A binder for this bacterial DUF4440 domain-containing protein had to cover a surface built largely from β-strands, where valine, leucine and isoleucine side chains lie among polar and charged ones. The chemical problem was to bury the hydrophobic groups without depriving their polar neighbours of partners.

Target sequence: MSVVEAGDREAVVRAERALAEAHLSLALGVIDDLLHPDYVIVQPGGSVEAKAEVLASYRTGTRRWDKAGVDQLDVRLYDGTVVVIGRWQASGQNGAEHFDYQARFLSVWVKQNGRWQNVAYQSTEISGD

Starting minibinder: MSPEEEILEIVKQMKENLKKLKEKNKKKVEEGDEEAEKALKIVKRMRRIVRRVYLQLIMDLFK

Modelled complex:
């Protein structure tokens, strides 16, 4: 069966959490495996980065996470893809700068070779006030 | 405000941002930017999905 099923919903939720957790350990190999080759992220400022740019920034940058997690996951199935709307919570350091924020995100997952990979991501910061 | 209304407003913001990004990347493609070509395909796909989600949320609110 190649149609999207309840088991696929659970697999995507696991993939979302694994991707978030990989940021805590900066497990770039895990992140690489979870991101589709055509992955695109839309940053809050409107810039668009491809997979290679994101991984390079993690490899060469100074950003480190103390907290990186997702919750409030609303999973929707469309035309052989899965869309997740959820909440991202992150804190840590980028060089000497500390960050601590929440964001509402939308992510798009596709299944390729039996694996779910994140192909598109956009978020906007949600204020705690 | 209900959680559904909060999510709707955020999805509306994403929809508007994606429209701007489509226009931006479309111009870059006209200038020969190959990376923008890939980005434009993804933005168009995400726009279709986000618009569908937005319409579904609207319908849920007006039940």
């Amino acid at each position: 069966m190649s149609v999207v099923e309840a088991g696929d919903r659970e697999a995507v939720v696991r993939a979302e959490r694994a991707l978030a957790e990989a940021h805590l350990s900066l497990a770039l190999g895990v992140i690489d495996d979870l991101l589709h080759p055509d992955y695109v992220i839309v940053q809050p400022g409107g810039s668009v980065e491809a997979k290679a740019e994101v991984l390079a920034s993690y490899r060469t940058g100074t950003r480190r996470w103390d907290k990186a997690g997702v919750d409030q996951l609303d999973v929707r199935l469309y035309d052989g893809t899965v869309v997740v709307i959820g909440r991202w919570q992150a804190s840590g350091q980028n060089g000497a700068e500390h960050f601590d924020y929440q964001a509402r995100f939308l992510s798009v997952w596709v299944k390729q070779n039996g694996r779910w990979q994140n192909v598109a991501y956009q978020s906007t910061e949600i204020s705690g006030d | 405000m209900s959680p559904e209304e909060e999510i709707l407003e955020i999805v509306k913001q994403m929809k508007e941002n994606l429209k701007k990004l489509k226009e931006k990347n479309k111009k870059k493609v006209e200038e020969g930017d190959e990376e923008a070509e890939k980005a434009l395909k993804i933005v168009k796909r995400m726009r279709r999905i986000v618009r569908r989600v937005y319409l579904q949320l609207i319908m849920d609110l007006f039940k």

The 63-residue binder laid two helices against this surface. Each round edited the parent, the best design up to that point. All structures and binding outcomes described here were predicted by computation, and none was measured.

## Round 1: L21I

According to the prediction, L21I made the binder no better or worse at holding the target. Leu21, in helix 1, had rested against target Val42 and Gly46. Isoleucine, which branches nearer the backbone, kept only Gly46, apparently at little cost.

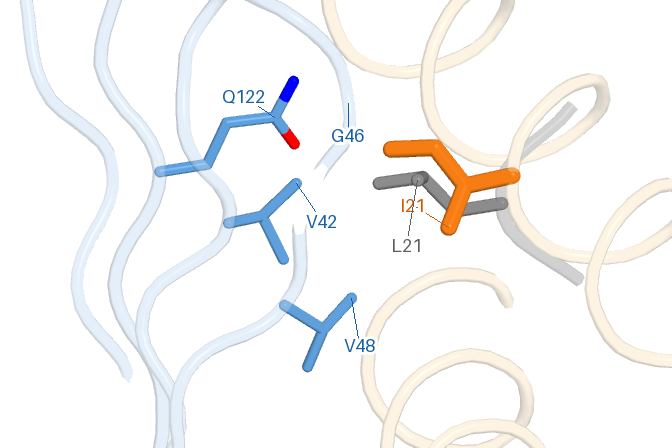
L21I beside target Val42, Gly46 and Val48, with the old side chain gray, the new one orange and target residues blue. These views use one predicted model apiece and draw its polar contacts as dashes; the text follows the consensus of the predictions, so the two can differ.

## Round 2: I10T and Q56N

The computed affinity of the I10T/Q56N variant came out about even with the parent's. In helix 1, the smaller, polar Thr10 touched target Arg104 and Thr124, as isoleucine had. In helix 2, Gln56 had grazed target Arg76 and Tyr78, whereas the shorter Asn56 settled against Tyr78.

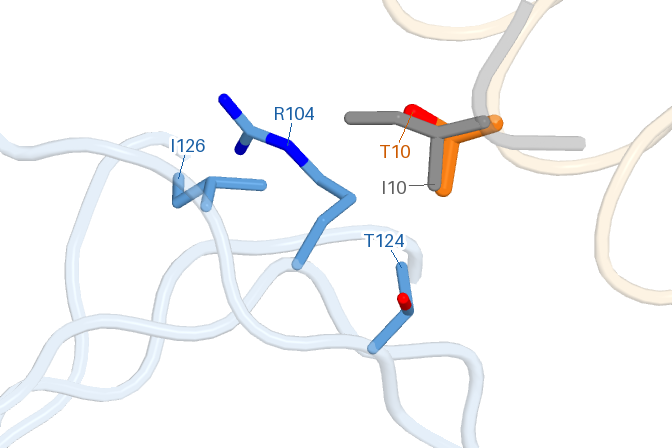
I10T with target Arg104, Thr124 and Ile126.

## Round 3: I10F and Q56R

With I10F and Q56R, predicted recognition of the target continued essentially unaltered. Phe10 added target Ile85, Phe105 and Leu106 to isoleucine's contacts, but binder Met14 lost Phe105. Arg56, like glutamine, only brushed target Arg76 and Tyr78. The wider hydrophobic footprint brought no net benefit in this pairing.

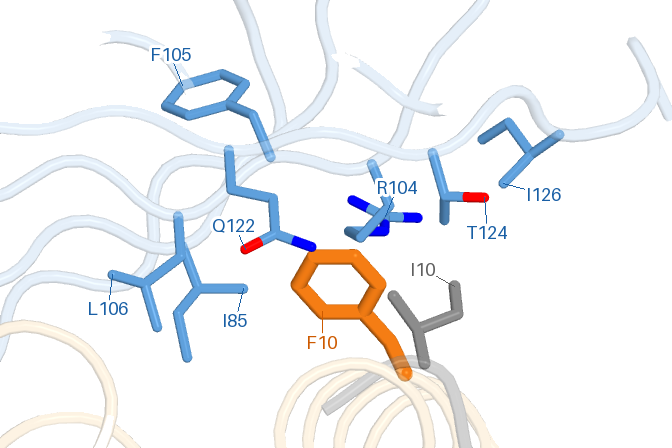
I10F among target Ile85, Arg104, Phe105, Leu106 and Thr124.

## Round 4: M46P

As a result of M46P, modelled affinity was neither gained nor lost. Met46, in helix 2, had covered target Ala120, Tyr121 and Gln122. With proline, which tends to distort helices, the binder shifted and position 46 met target Asp38 and Val40. Binder Ile7, Val11 and Met14 gained contacts while Met14, Leu21 and Ile42 lost others, perhaps an even exchange.

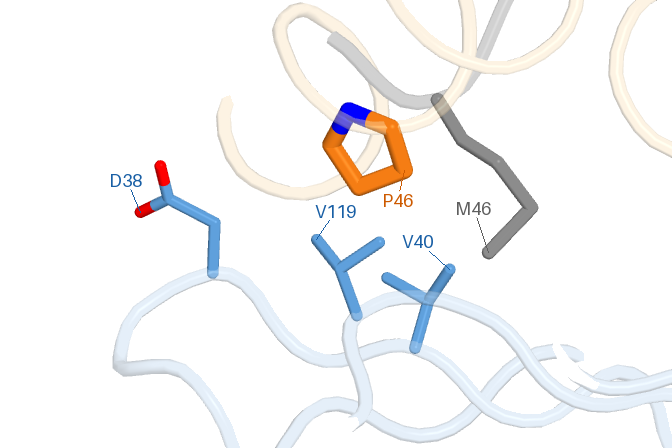
M46P near target Asp38 and Val40, with the old binder superimposed on the new pose.

## Round 5: L18Y and E35L

L18Y with E35L was predicted to make the binder worse at holding the target. Leu18, in helix 1, had lain against target Gln122, while Glu35, in helix 2, had no stable partner. The variant could not be placed reliably. Tyrosine may have been too bulky, but the edits were not separated.

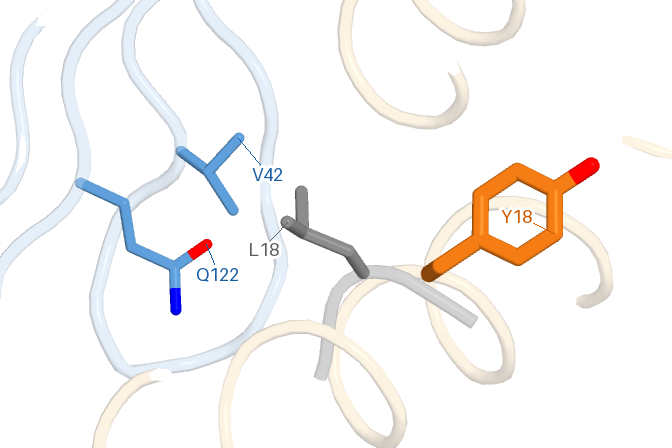
L18Y with target Val42 and Gln122.

## Round 6: R45K and R52M

Set against the parent, the R45K/R52M variant came out level in predicted affinity. In helix 2, Arg45 had skimmed target Thr81 and Val110, and Arg52 had leaned on target Tyr78 while forming a salt bridge with Asp79. Methionine cannot form that bridge, but the variant's placement was too uncertain to explain the tie.

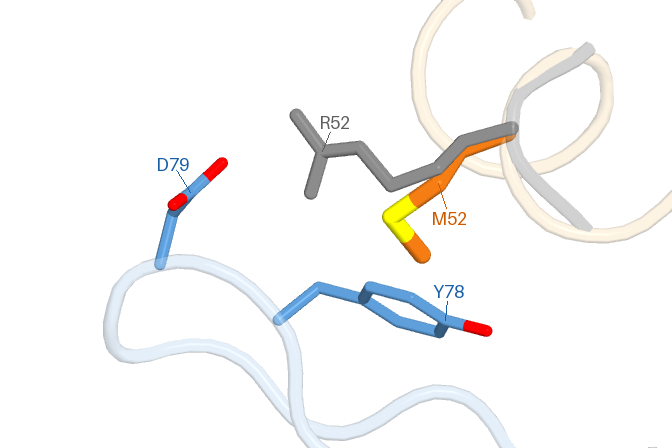
R52M near target Tyr78 and Asp79, with the variant superimposed on the parent's pose.

## Round 7: E35I

After E35I, recognition of the target was expected to remain much the same. The edit replaced a charge with a hydrophobic group where the binder had no persistent target contact. That may explain the indifference, although no dependable binding geometry emerged.

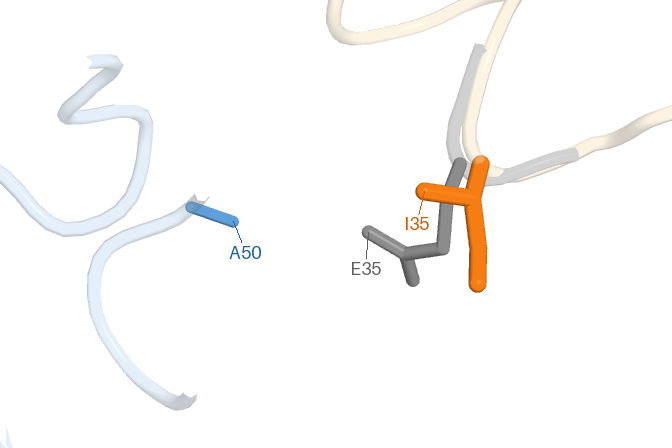
E35I and target Ala50, with the variant superimposed on the parent's pose.

## Round 8: I7V

I7V brought neither gain nor loss of computed affinity. Ile7, in helix 1, had only grazed target Ile85, so shortening it probably sacrificed little. The position of this variant on the target was also uncertain.

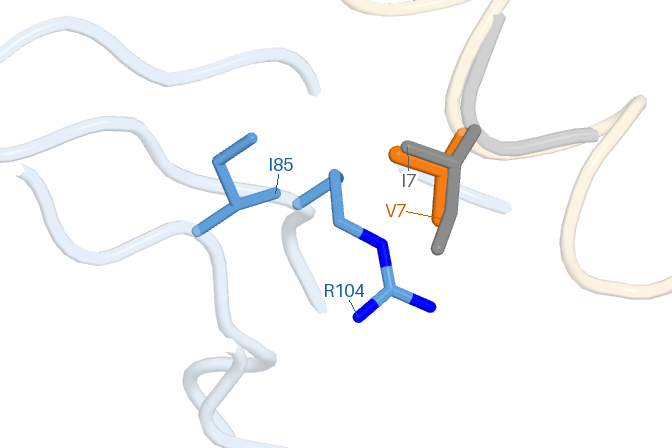
I7V with target Ile85 and Arg104.

## Round 9: I10D

According to the prediction, I10D made the binder far better at holding the target. Isoleucine had offered target Arg104 and Thr124 only nonpolar contact. Aspartate gave up Thr124 but stayed against Arg104 and formed a salt bridge with it, the likely source of the gain. Binder Met14 also reached target Thr124, Ile42 reached Val48, and Val53 took over Leu106 from Val50. This variant became the parent.

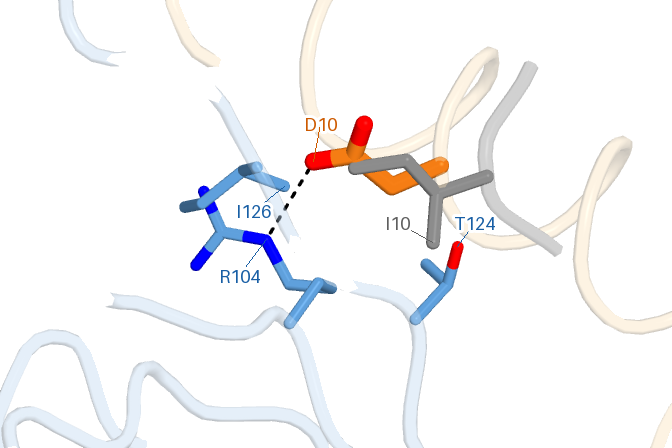
I10D with target Arg104, Thr124 and Ile126.

## Round 10: M46W and V53F

The modelled affinity of the M46W/V53F variant came out far behind the parent's. Met46 had lain over target Ala120, Tyr121 and Gln122, and Val53, also in helix 2, against target Tyr78, Ile85 and Leu106. No credible complex was obtained. Either aromatic ring, or both, may have crowded the interface.

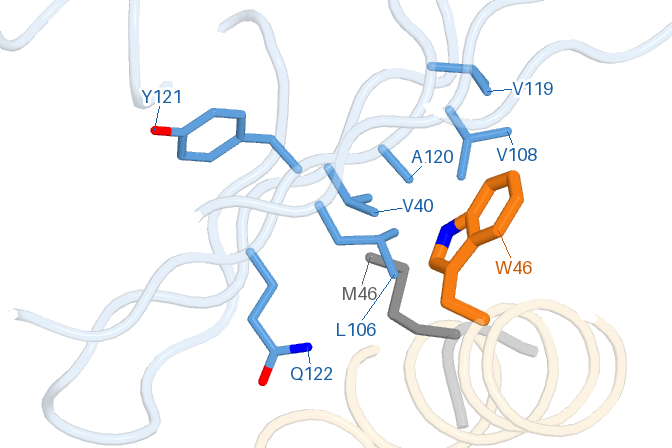
M46W among target Leu106, Val108, Ala120, Tyr121 and Gln122.

## Round 11: Q56N

With Q56N alone, predicted recognition deteriorated. Asn56 formed a hydrogen bond to target Tyr78, where glutamine had made only glancing contact with Arg76 and Tyr78. The contacts did not explain the loss.

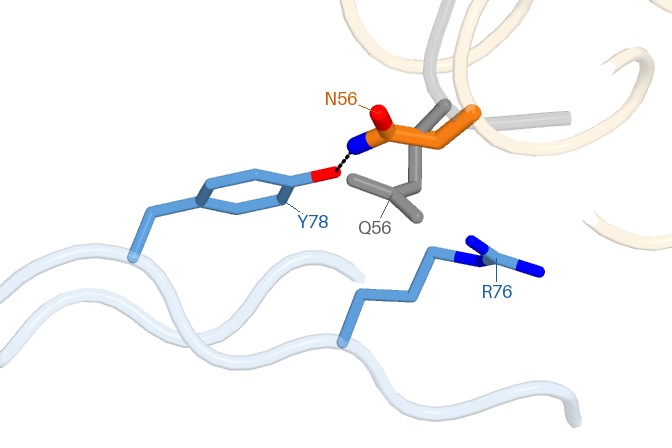
Q56N with target Arg76 and Tyr78.

## Round 12: I42L

As a result of I42L, computed affinity was lost. Ile42, in helix 2, had spanned target Val40 and Val48, but leucine reached only Val40. The side chains are isomers, so shape probably mattered more than hydrophobicity.

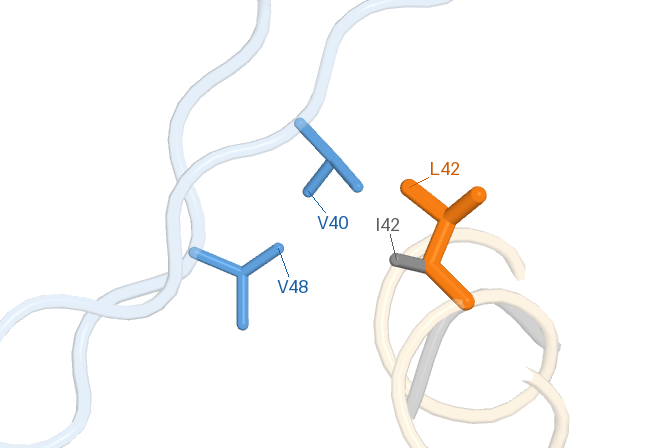
I42L with target Val40 and Val48.

## Round 13: L18I and M46E

L18I with M46E left the binder worse at holding the target in the prediction. Leu18 had sat against target Gln122, whereas Ile18 merely brushed it and Val42. Glu46 lost methionine's contact with target Tyr121 and only skimmed Ala120 and Gln122. Looser packing at either position, or a carboxylate without a partner, could have been responsible.

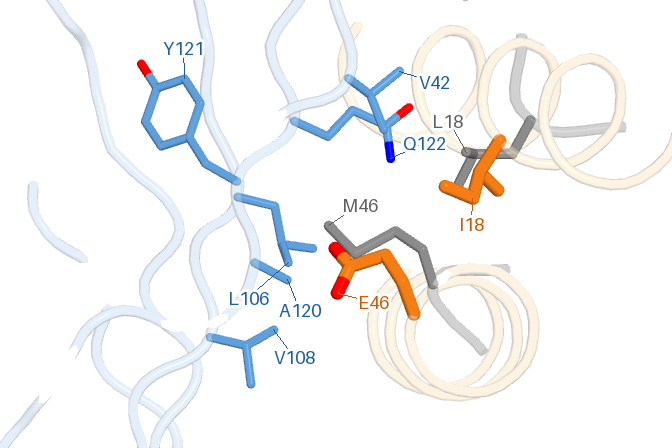
M46E and L18I near target Val42, Ala120, Tyr121 and Gln122.

## Round 14: D10T

The predicted affinity of the D10T variant fell far behind the parent's. Threonine still touched target Arg104 but could not form the salt bridge, suggesting that charge mattered more than polarity. Binder Met14 also lost target Arg104 and Thr124, and binder Glu35 approached the like-charged target Glu53. A new contact between binder Val53 and target Val83 did not compensate.

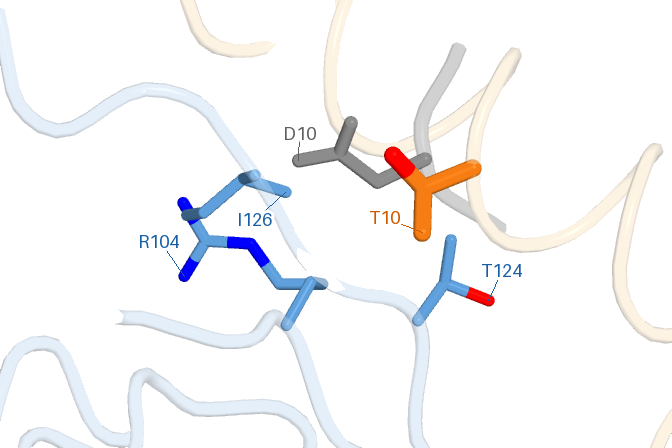
D10T with target Arg104, Thr124 and Ile126.

## Round 15: V53R

With V53R, modelled recognition deteriorated sharply. Valine had fitted against target Tyr78, Ile85 and Leu106, and the variant could not be positioned with any certainty. A long, charged side chain was presumably ill suited to this hydrophobic patch.

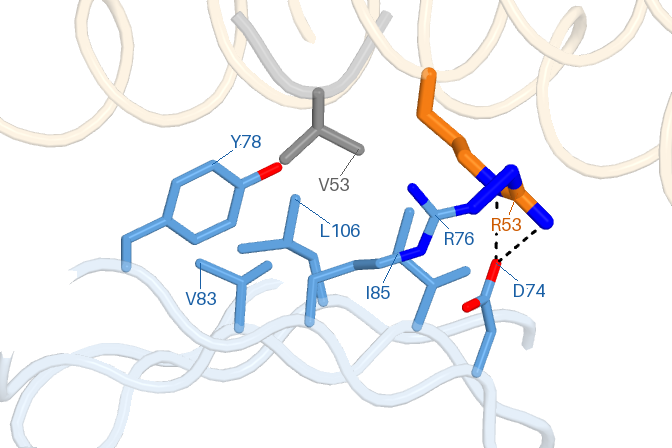
V53R among target Arg76, Tyr78, Val83, Ile85 and Leu106.

## Round 16: V43L

V43L led to a loss of predicted affinity. Val43, in helix 2, had scarcely reached target Val48, and the longer leucine made fuller contact with it. The closer packing gave no explanation for the decline.

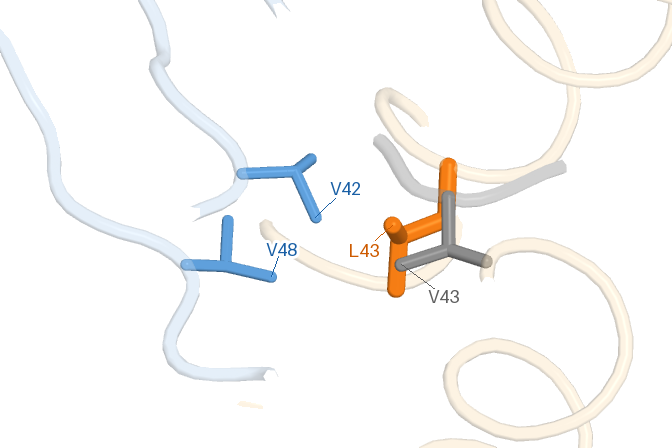
V43L with target Val42 and Val48.

## Round 17: A39K and Q56N

According to the prediction, A39K with Q56N made the binder far better at holding the target. Lys39, in helix 2, lay against target Val48, as alanine had. Asn56 replaced glutamine's glancing contacts by both resting on target Tyr78 and hydrogen bonding to it, and binder Val50 regained target Leu106.

Q56N alone had been unfavorable on this same parent, so Lys39 made the difference when Asn56 was present. A39K was never tried alone, however, and its contacts did not reveal why it helped. Both edits were carried forward.

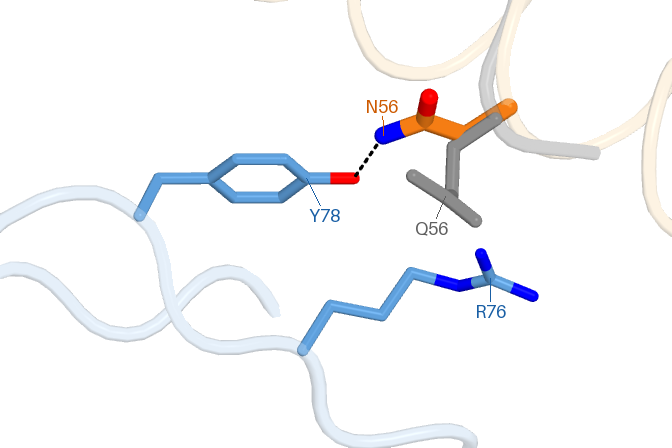
Q56N, from the A39K/Q56N variant, with target Arg76 and Tyr78.

## Round 18: M46H

The computed affinity of the M46H variant came out ahead of the parent's. Histidine gave up methionine's contacts with target Ala120 and Tyr121 but stayed against Gln122 and formed a hydrogen bond to it. A compact polar ring may have suited that glutamine, an interaction not seen with proline or glutamate here. The edit was retained.

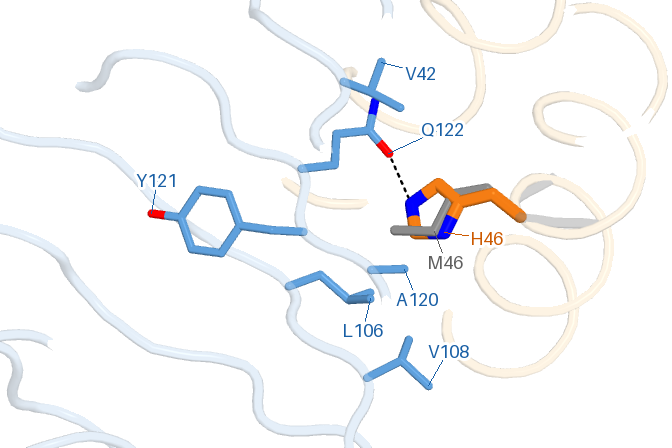
M46H near target Ala120, Tyr121 and Gln122.

## Round 19: D10I

With D10I, predicted recognition deteriorated severely. The restored isoleucine touched target Arg104 without a salt bridge. Binder Met14 lost target Arg104 and Thr124, and His46 no longer packed against Gln122. The ion pair thus appeared to help seat the neighbouring side chains as well.

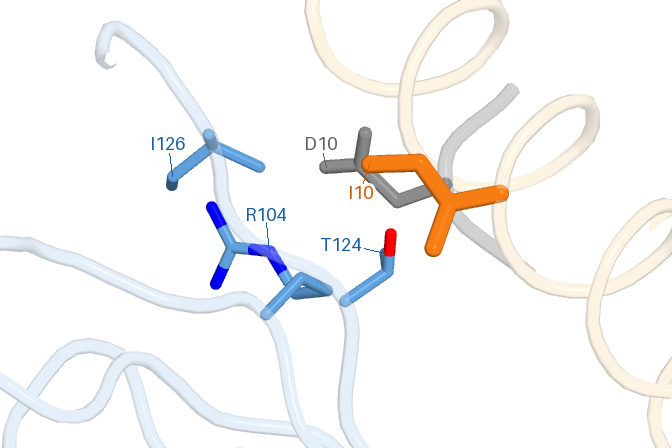
D10I with target Arg104, Thr124 and Ile126.

## What the predictions favored

The best design was that of round 18, carrying I10D, A39K, M46H and Q56N. It was predicted to bind far better than the starting design, and its interface was modelled with confidence.

Final design: MSPEEEILEDVKQMKENLKKLKEKNKKKVEEGDEEAEKKLKIVKRHRRIVRRVYLNLIMDLFK

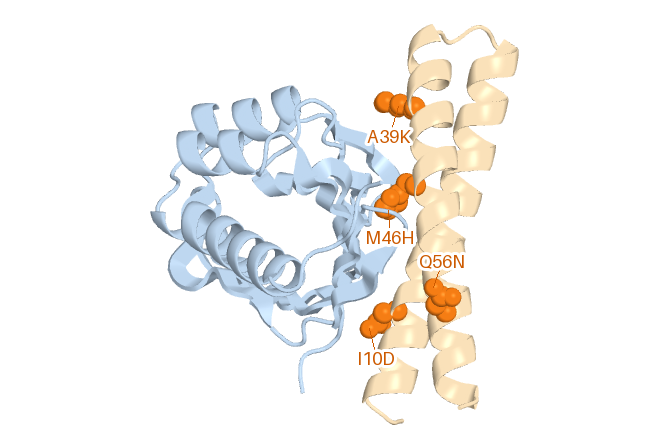
The final complex, with the target pale blue, the binder pale orange and side chains that differ from the start as orange spheres.

The predictions most clearly favored a negative charge at binder position 10, opposite target Arg104. They also favored His46, hydrogen bonded to target Gln122, and Lys39 together with Asn56, the latter bonded to target Tyr78. Further salt bridges joined binder Arg52 to target Asp79 and binder Asp60 to target Arg76, although neither was tested in isolation.

Hydrophobic side chains of moderate size carried the rest of the modelled interface. Binder Met14 spanned target Arg104, Phe105, Leu106, Gln122 and Thr124, and binder Leu18 met Val42 and Gln122. On helix 2, Ile42 covered target Val40, Ile49 and Val50 met target Val108 and Leu106, and Val53 sat against target Tyr78, Val83, Ile85 and Leu106.

The predictions argued against neutral replacements for binder Asp10, arginine at position 53, leucine at 42 or 43, and Asn56 without Lys39. Aromatic bulk at 18, 46 and 53 was suspect, though only from paired edits. Overall, they favored compact hydrophobic packing on the strands, with matched partners for the target's charged and polar groups.